# An antibody Fv against the ribosomal silencing factor RsfS

The starting design is an antibody Fv whose heavy chain (HC) and light chain (LC) sit across strands, loops and a helical patch of the bacterial ribosomal silencing factor RsfS. All structures here are predicted, and binding outcomes are computed from them rather than measured.

Target sequence: MTEKLKLIKELLENKKGEDIVVLDVSEFTNIADYFVIATANSSVHAKALADYLTQELKKHGIEPDHIEGLENAHWILIDYLDTIVHIFQKEWREYYDLEWLYGGARRVEV

Starting design: VH: QVQLVQSGAEVKKPGASVKVSCKAFGYISRMAYIHWVRQAPGQGLEWVGWIILYDVPPNYAQKFQGRVTMTRDTSISTAYMELSRLRSDDTAVYYCARMILDLAALAIWGQGTMVTVSS VL: DIQMTQSPSSVSASVGDRVTIACRASESVSIFLNWYQQRPGKAPQLLIYAADLLESGVPSRFSGSGSGTDFTLTINSLQPEDFATYYCQQNHGGTLTFGGGTKLEIK

A model of the two together, with the target as the first chain:
């Protein structure tokens, strides 16, 4: 688990994902154990982050169950079952404010 | 393509409760927001609340606090809205709608469920 | 809750006219303002999201503008099928509110 989270964070950093936060949401919801949240500066950048992340994780045998939001890329959601990766453009990240919605969740250092 | 299909029309007496279902066909994200919106005859649209289809408490409009309960059954991709202590001014068409997260907008709507409250 | 004031409440116009509908929020909603069209007996349909972005399949004669508190929907060159009621809707701050609606009647 920690190795998967480290890899996800590193891959997002490699392609200049911003303000990367990992939340342990396991006590707040059954949908996942972790959220990884990152900001992209454009739709092109968000799509590039998603493409890079999914291709590199595939090399490790890790494939998403579902991907949502690729068309406009305001919010791309990549569902890895126990971990959900959220790639937002800034305005959408501030609007949905998942960090506030799950505000009791522990931030994880990786 | 996602479609939302709602349960049929209901006729209720004042003081009763009504439970409306909203079944999603097609893929539904585990982060799917289902909103409930009602419209009294000849009136505008009024937001009732939203629920995420998983274990997060729903968020209700202040007007409905204490009378509305939103639940879900994820095994059949169905959201429910129950309104209790019905009054005649609760007579309305009740819609479910899915927020498309990338749009931040209610892009997919159910067909509506007419609830009539009369003596 | 953020209050949405929509004007006018109704308008009569001819085919080919330009119609502008205004929506005002009681506090800033940034760009998170949507417009819906509702034909009689039907569920609402999304026209415009994020103030000025057209939903797929919406004719280009529809346009939106504004940010913060003041928003407009414009219909250029009105067509017979545009007879409907139009609603603005904000979704800022975790709640949703709709404007009171504007009924558009074609003369």
């Amino acid at each position: 688990m920690t190795e998967k989270l480290k890899l996800i964070k590193e891959l997002l950093e490699n392609k200049k994902g911003e303000d990367i936060v990992v939340l342990d949401v396991s006590e707040f919801t059954n949908i996942a154990d972790y959220f990884v949240i990152a900001t992209a500066n454009s739709s092109v950048h968000a799509k590039a982050l998603a493409d890079y992340l999914t291709q590199e994780l595939k090399k490790h045998g890790i494939e998403p169950d579902h991907i949502e939001g690729l068309e406009n890329a305001h919010w791309i959601l990549i569902d890895y079952l126990d971990t959900i990766v959220h790639i937002f453009q800034k305005e959408w990240r501030e609007y949905y404010d998942l960090e506030w919605l799950y505000g009791g969740a522990r931030r994880v250092e990786v | 393509q996602v479609q939302l299909v709602q349960s049929g029309a209901e006729v209720k007496k004042p003081g009763a409760s009504v439970k409306v279902s909203c079944k999603a066909f097609g893929y539904i994200s585990r982060m799917a927001y289902i909103h409930w919106v009602r419209q009294a005859p000849g009136q505008g649209l009024e937001w009732v609340g939203w629920i995420i289809l998983y274990d997060v408490p729903p968020n209700y409009a202040q007007k409905f606090q204490g009378r509305v309960t939103m639940t879900r059954d994820t095994s059949i991709s169905t959201a429910y809205m129950e309104l209790s202590r019905l009054r005649s001014d609760d007579t309305a068409v009740y819609y479910c709608a899915r927020m498309i997260l990338d749009l931040a907008a209610l892009a997919i709507w159910g067909q509506g469920t007419m609830v009539t409250v009369s003596s | 809750d953020i209050q949405m004031t929509q004007s006018p409440s109704s308008v009569s116009a001819s085919v080919g006219d330009r119609v502008t509908i205004a929506c005002r929020a009681s506090e800033s909603v940034s760009i998170f303002l949507n417009w819906y069209q509702q034909r009689p007996g039907k569920a609402p349909q999304l026209l415009i999201y994020a103030a000025d972005l057209l939903e797929s399949g919406v004719p280009s004669r529809f346009s939106g503008s504004g940010s913060g508190t003041d928003f407009t929907l414009t219909i250029n060159s009105l067509q017979p099928e545009d007879f409907a009621t139009y609603y603005c809707q904000q979704n800022h701050g975790g709640t949703l509110t709709f404007g009171g609606g504007t009924k558009l009647e074609i003369k």

Numbering is sequential along each chain. Binder residues carry HC or LC, and unprefixed residues belong to the target.

CDR-H1 lies against the strands, where HC R30 forms a salt bridge with D79. In CDR-H3, HC D102 hydrogen-bonds to the target backbone from N72 to W75. The light chain covers W92 and Y95 in the helical patch. Each mutant is made from, and compared with, the best design so far, called the template.

## The hydrophobic face of the strands

In this binder, HC M31F with HC V56R is predicted not to alter binding. The phenylalanine keeps methionine's contacts with I31, F35, W75 and L77, trading L98 for H86. The arginine retains valine's packing against Y102 and adds packing and a backbone hydrogen bond at target L101, while HC D55 loses its bond to N30. Gains and losses may cancel, and the template stays.

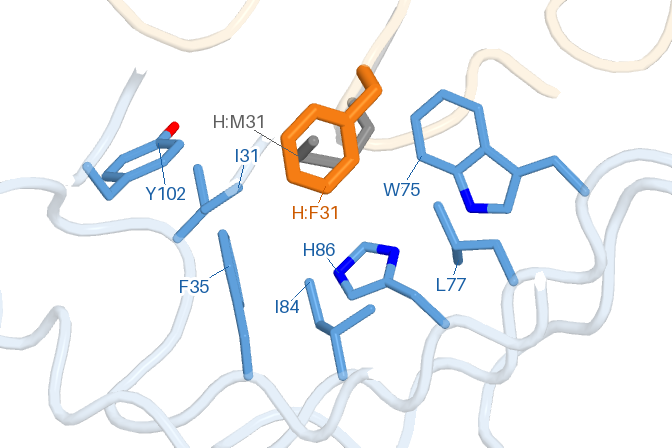
HC M31F among target I31, F35, W75, L77 and H86, with the old side chain gray, the new one orange and target residues blue. Dashes in these pictures mark polar contacts in a single prediction; the discussion ignores those that don't recur across predictions.

## CDR-H3 and its light-chain neighbors

The variant with HC L101Y, HC D102Y and LC N91V is predicted to bind less avidly than the template. Originally, the leucine rests against W75 and Y96, the aspartate bonds to the N72 loop, and the asparagine bonds to Y95. The mutant cannot be placed reliably. Losing a carboxylate suited to backbone amides is a plausible cause, but the three effects cannot be separated.

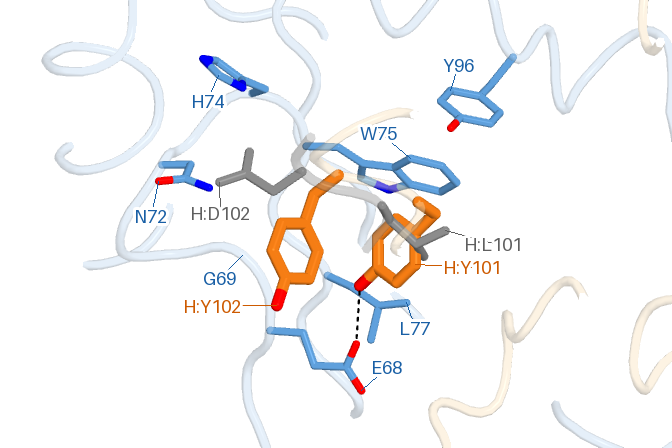
HC L101Y and HC D102Y with target N72, H74, W75 and Y96.

Carrying HC R98I, the modelled complex appears as stable as the template. Arginine forms a salt bridge with E68, whereas isoleucine makes no lasting contact. That charge pair seems to contribute little, and the mutation is not kept.

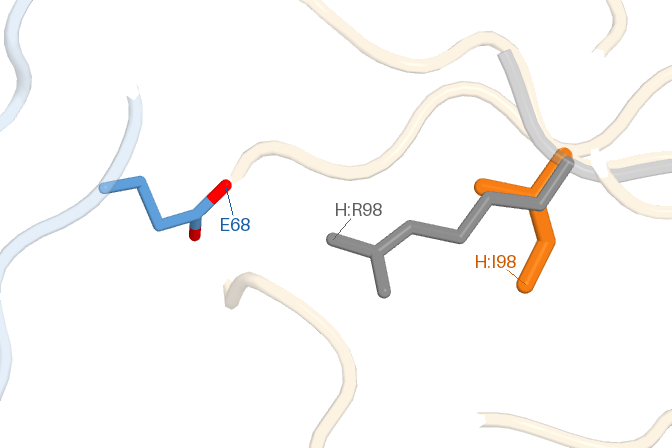
HC R98I with target E68.

HC L101W and LC A50W, placed in the template, shift predicted binding sharply for the worse. The leucine contacts W75 and Y96, and the small alanine lies against W92. Tryptophan may be too bulky at either site, though no trustworthy structure of this mutant is available to show it.

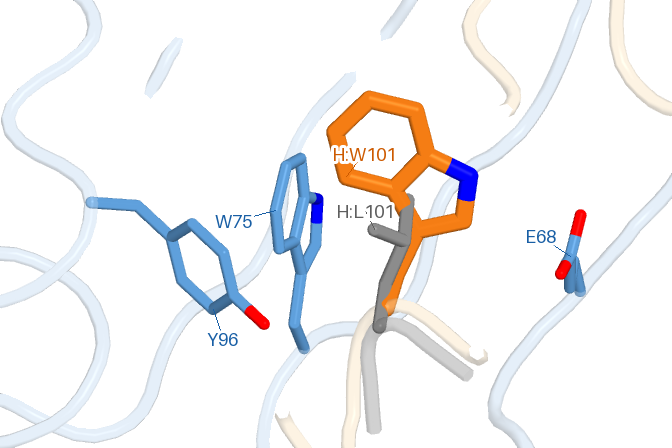
HC L101W with target E68, W75 and Y96.

HC R98K with HC L103W is flagged as possibly neutral for predicted affinity. Lysine keeps the charge but drops the E68 bridge, again suggesting that the bridge is dispensable. Tryptophan leans on E71, where leucine only grazes N72 and W92. LC Y49 gains a hydrogen bond to N72, while HC D55 loses its bond to N30 and HC A104 leaves Y95. Neither mutation is kept.

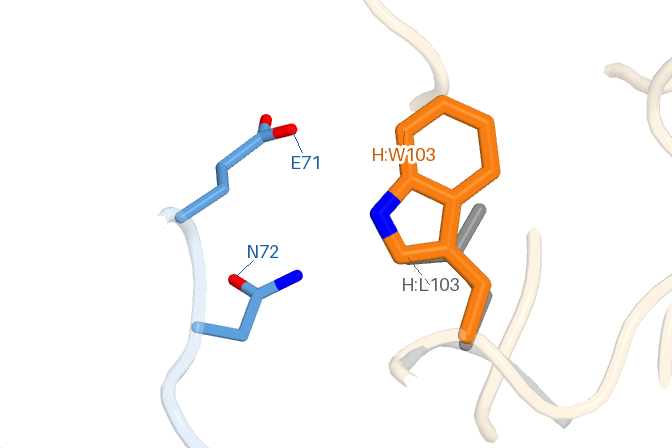
HC L103W with target E71 and N72.

## The aromatic helical patch

Our model estimates that HC A104G with LC G94L boosts binding. Alanine's packing against Y95 and Y96 gives way to a hydrogen bond from the glycine backbone to Y96. The leucine reaches target W100 and L101 from a previously idle position. Elsewhere, LC Y49 bonds to N72 and LC H92 meets Y95, while some heavy-chain contacts with W75 and Y96 lapse. Either a closer backbone approach or added hydrophobic burial could explain the gain. Both mutations enter the template.

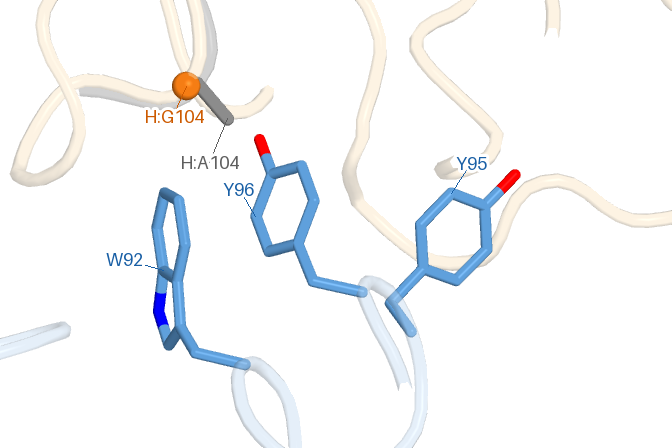
HC A104G with target W92, Y95 and Y96.

In this binder, HC Y33R with LC F32W reduces predicted binding. Arginine lies against Y96, whereas tyrosine only brushes target L98 and L101. Tryptophan covers the same E91, W92 and Y95 as phenylalanine, so its larger ring finds no new partner. The LC Y49 bond to N72 and the LC H92 contact with Y95 disappear, but other contacts form, leaving the cause unclear.

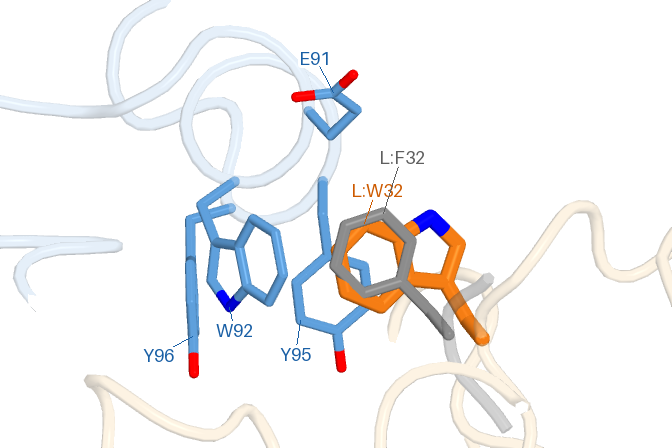
LC F32W with target E91, W92, Y95 and Y96.

The HC M99V variant is expected to bind less avidly than the template. Both side chains merely skim Y96. LC H92 loses Y95, while three heavy-chain residues gain packing. The contacts explain little here, although a short, branched valine may support CDR-H3 less well than flexible methionine.

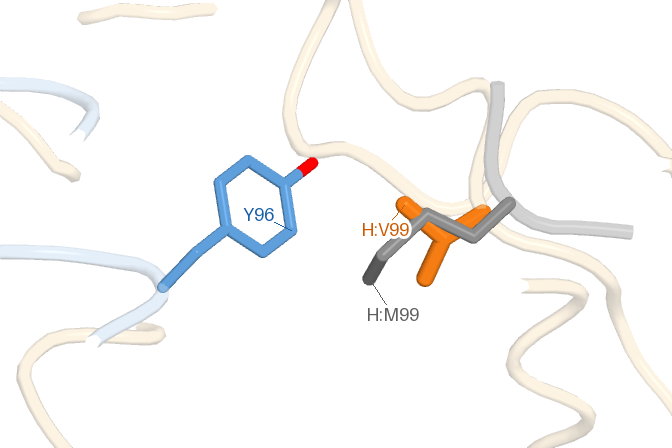
HC M99V with target Y96.

Carrying HC Y33N, HC Y54F and LC F32L, the predicted complex appears less stable than the template. Both tyrosines are marginal contacts at this stage. The asparagine loses touch with the target, and the new phenylalanine only grazes T29, N30 and I31. Leucine keeps W92 and Y95 but loses E91, although LC S30 now bonds to E91 and LC I31 meets W92. Lost aromatic surface may matter, but no single mutation can be blamed.

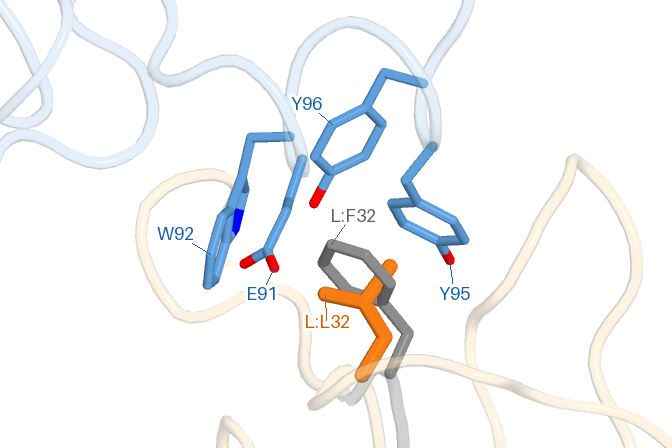
LC F32L with target E91, W92, Y95 and Y96.

LC N91S, placed in the template, shifts computed binding favorably. In the current template, the asparagine hydrogen-bonds to Y96. Serine instead bonds to Y95 and nestles against it, and HC M31 regains W75. A shorter polar side chain probably fits better beside these tyrosines. The mutation is carried forward.

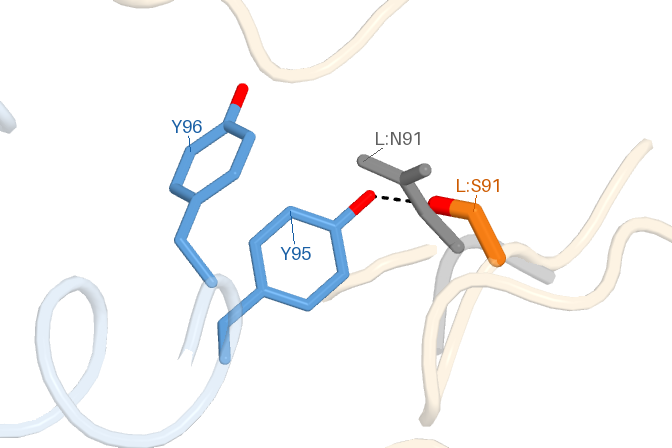
LC N91S with target Y95 and Y96.

For HC M99L, the prediction flags a possible affinity loss. Methionine now presses against Y96, whereas leucine makes no sustained contact. HC L101 also loses its backbone bond to Y96, and HC M31 moves from W75 to I31 and I84. Since valine also fares worse, this position seems to prefer a long, unbranched side chain.

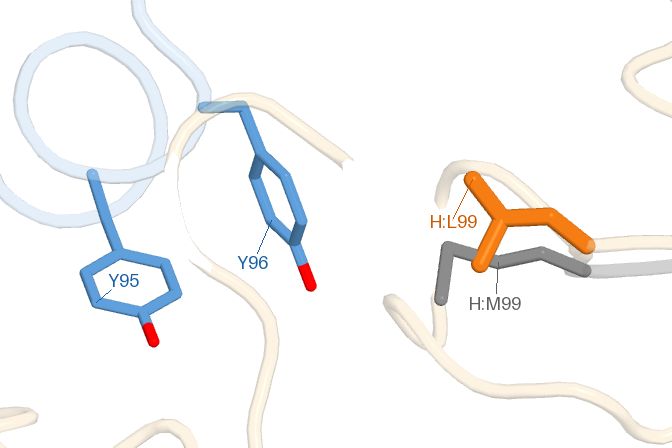
HC M99L with target Y95 and Y96.

## The rim and the CDR1 loops

Our model estimates that HC I52L, HC L103R and LC H92L together strengthen binding. All three positions make only glancing contact before and after: HC 52 with target L101 and Y102, LC 92 with Y95, and HC 103 with W92 while exchanging N72 for E71. Arginine near acidic E71 may help electrostatically, but the contacts do not establish a cause. All three join the template.

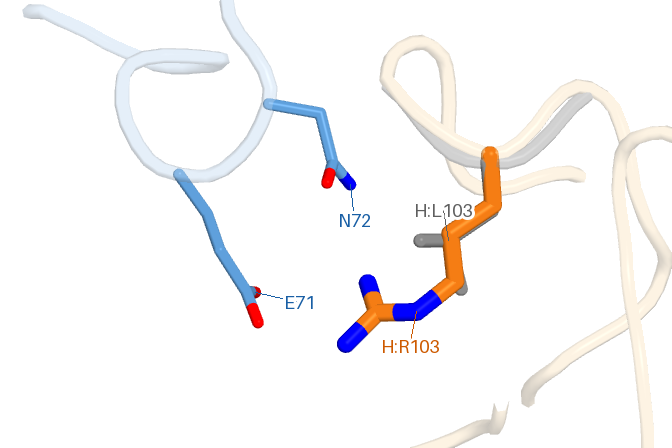
HC L103R with target E71 and N72.

In this binder, HC Y27N with LC F32G greatly reduces predicted binding. Asparagine gives up tyrosine's contact with H66. Glycine replaces a ring spanning E91, W92 and Y95 with just a backbone hydrogen bond to Y95. HC R30 also loses packing against D79 and I84. Stripping aromatic cover from two separate places is the likely cost.

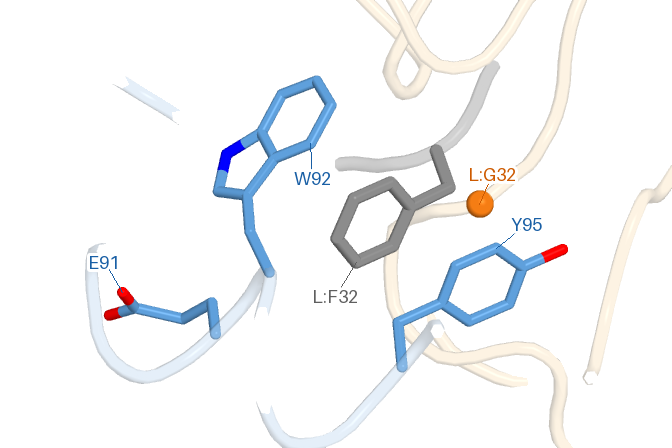
LC F32G with target E91, W92 and Y95.

The HC R30W variant is predicted to bind less avidly than the template. Arginine pairs with D79, hydrogen-bonds to the I31 backbone and lies along I31 and I84. Tryptophan contacts I31, F35, L77, I84 and H86 but makes neither polar interaction. Broader hydrophobic contact apparently cannot repay their loss.

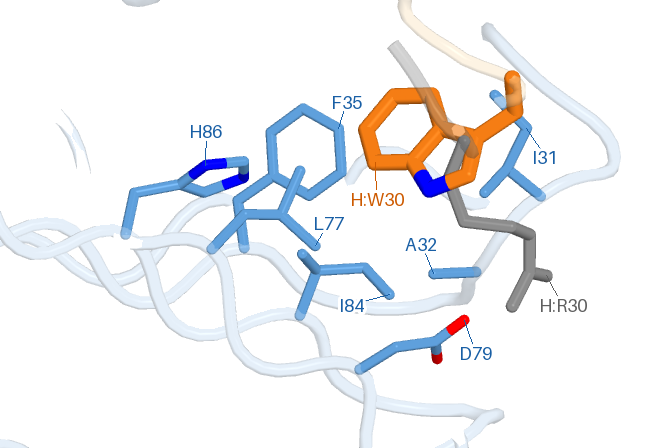
HC R30W with target I31, F35, L77, D79, I84 and H86.

Carrying LC S30K, the computed complex appears as stable as the template. Serine has no regular partner, whereas lysine forms a salt bridge with E94, and LC I31 gains contact with W92. Competition from water may leave such a bridge worth little, and the template is retained.

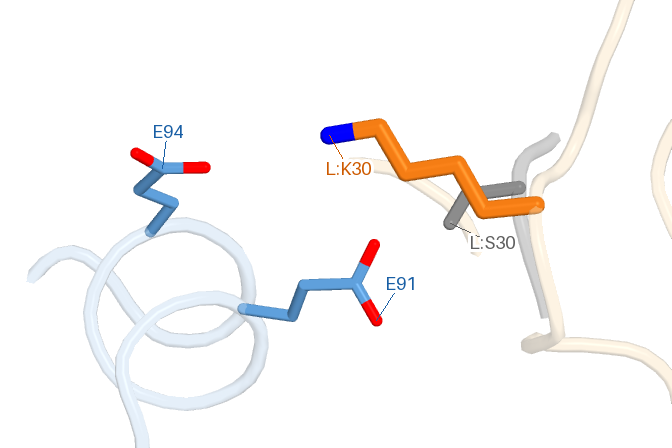
LC S30K with target E91 and E94.

## The whole interface

The best design carries HC I52L, HC L103R, HC A104G, LC N91S, LC H92L and LC G94L. It is predicted to bind far better than the starting design, with a confidently modelled interface in which LC L94 now rests against Y95 and Y96.

Final design: VH: QVQLVQSGAEVKKPGASVKVSCKAFGYISRMAYIHWVRQAPGQGLEWVGWILLYDVPPNYAQKFQGRVTMTRDTSISTAYMELSRLRSDDTAVYYCARMILDRGALAIWGQGTMVTVSS VL: DIQMTQSPSSVSASVGDRVTIACRASESVSIFLNWYQQRPGKAPQLLIYAADLLESGVPSRFSGSGSGTDFTLTINSLQPEDFATYYCQQSLGLTLTFGGGTKLEIK

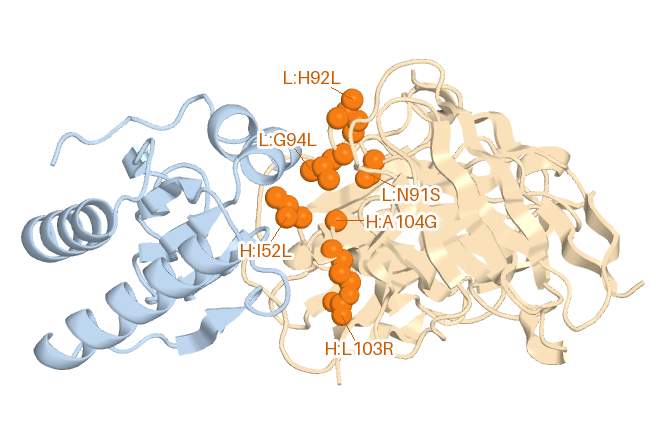
The final complex, with the target pale blue, the binder pale orange and side chains that differ from the start as orange spheres.

On the strand side, the predictions favor arginine at HC 30 facing D79, with a hydrophobic neighbor at HC 31 over W75 and L77. At Y95 and Y96, they favor flexible methionine at HC 99 and small, polar serine at LC 91. Single mutations support the choices at HC 30, HC 99 and LC 91.

Combined mutations suggest, less firmly, keeping tyrosine at HC 27, phenylalanine at LC 32, leucine at HC 101 and aspartate at HC 102 against the N72 loop. HC G104 with LC L94 is favored as a pair, and HC L52, HC R103 and LC L92 as a set.

The predictions argue against crowding large aromatics into HC 101, HC 102 and LC 50, putting branched side chains at HC 99, or trading the D79 salt bridge for hydrophobic bulk. Salt bridges to E68 and E94 are expected to add little.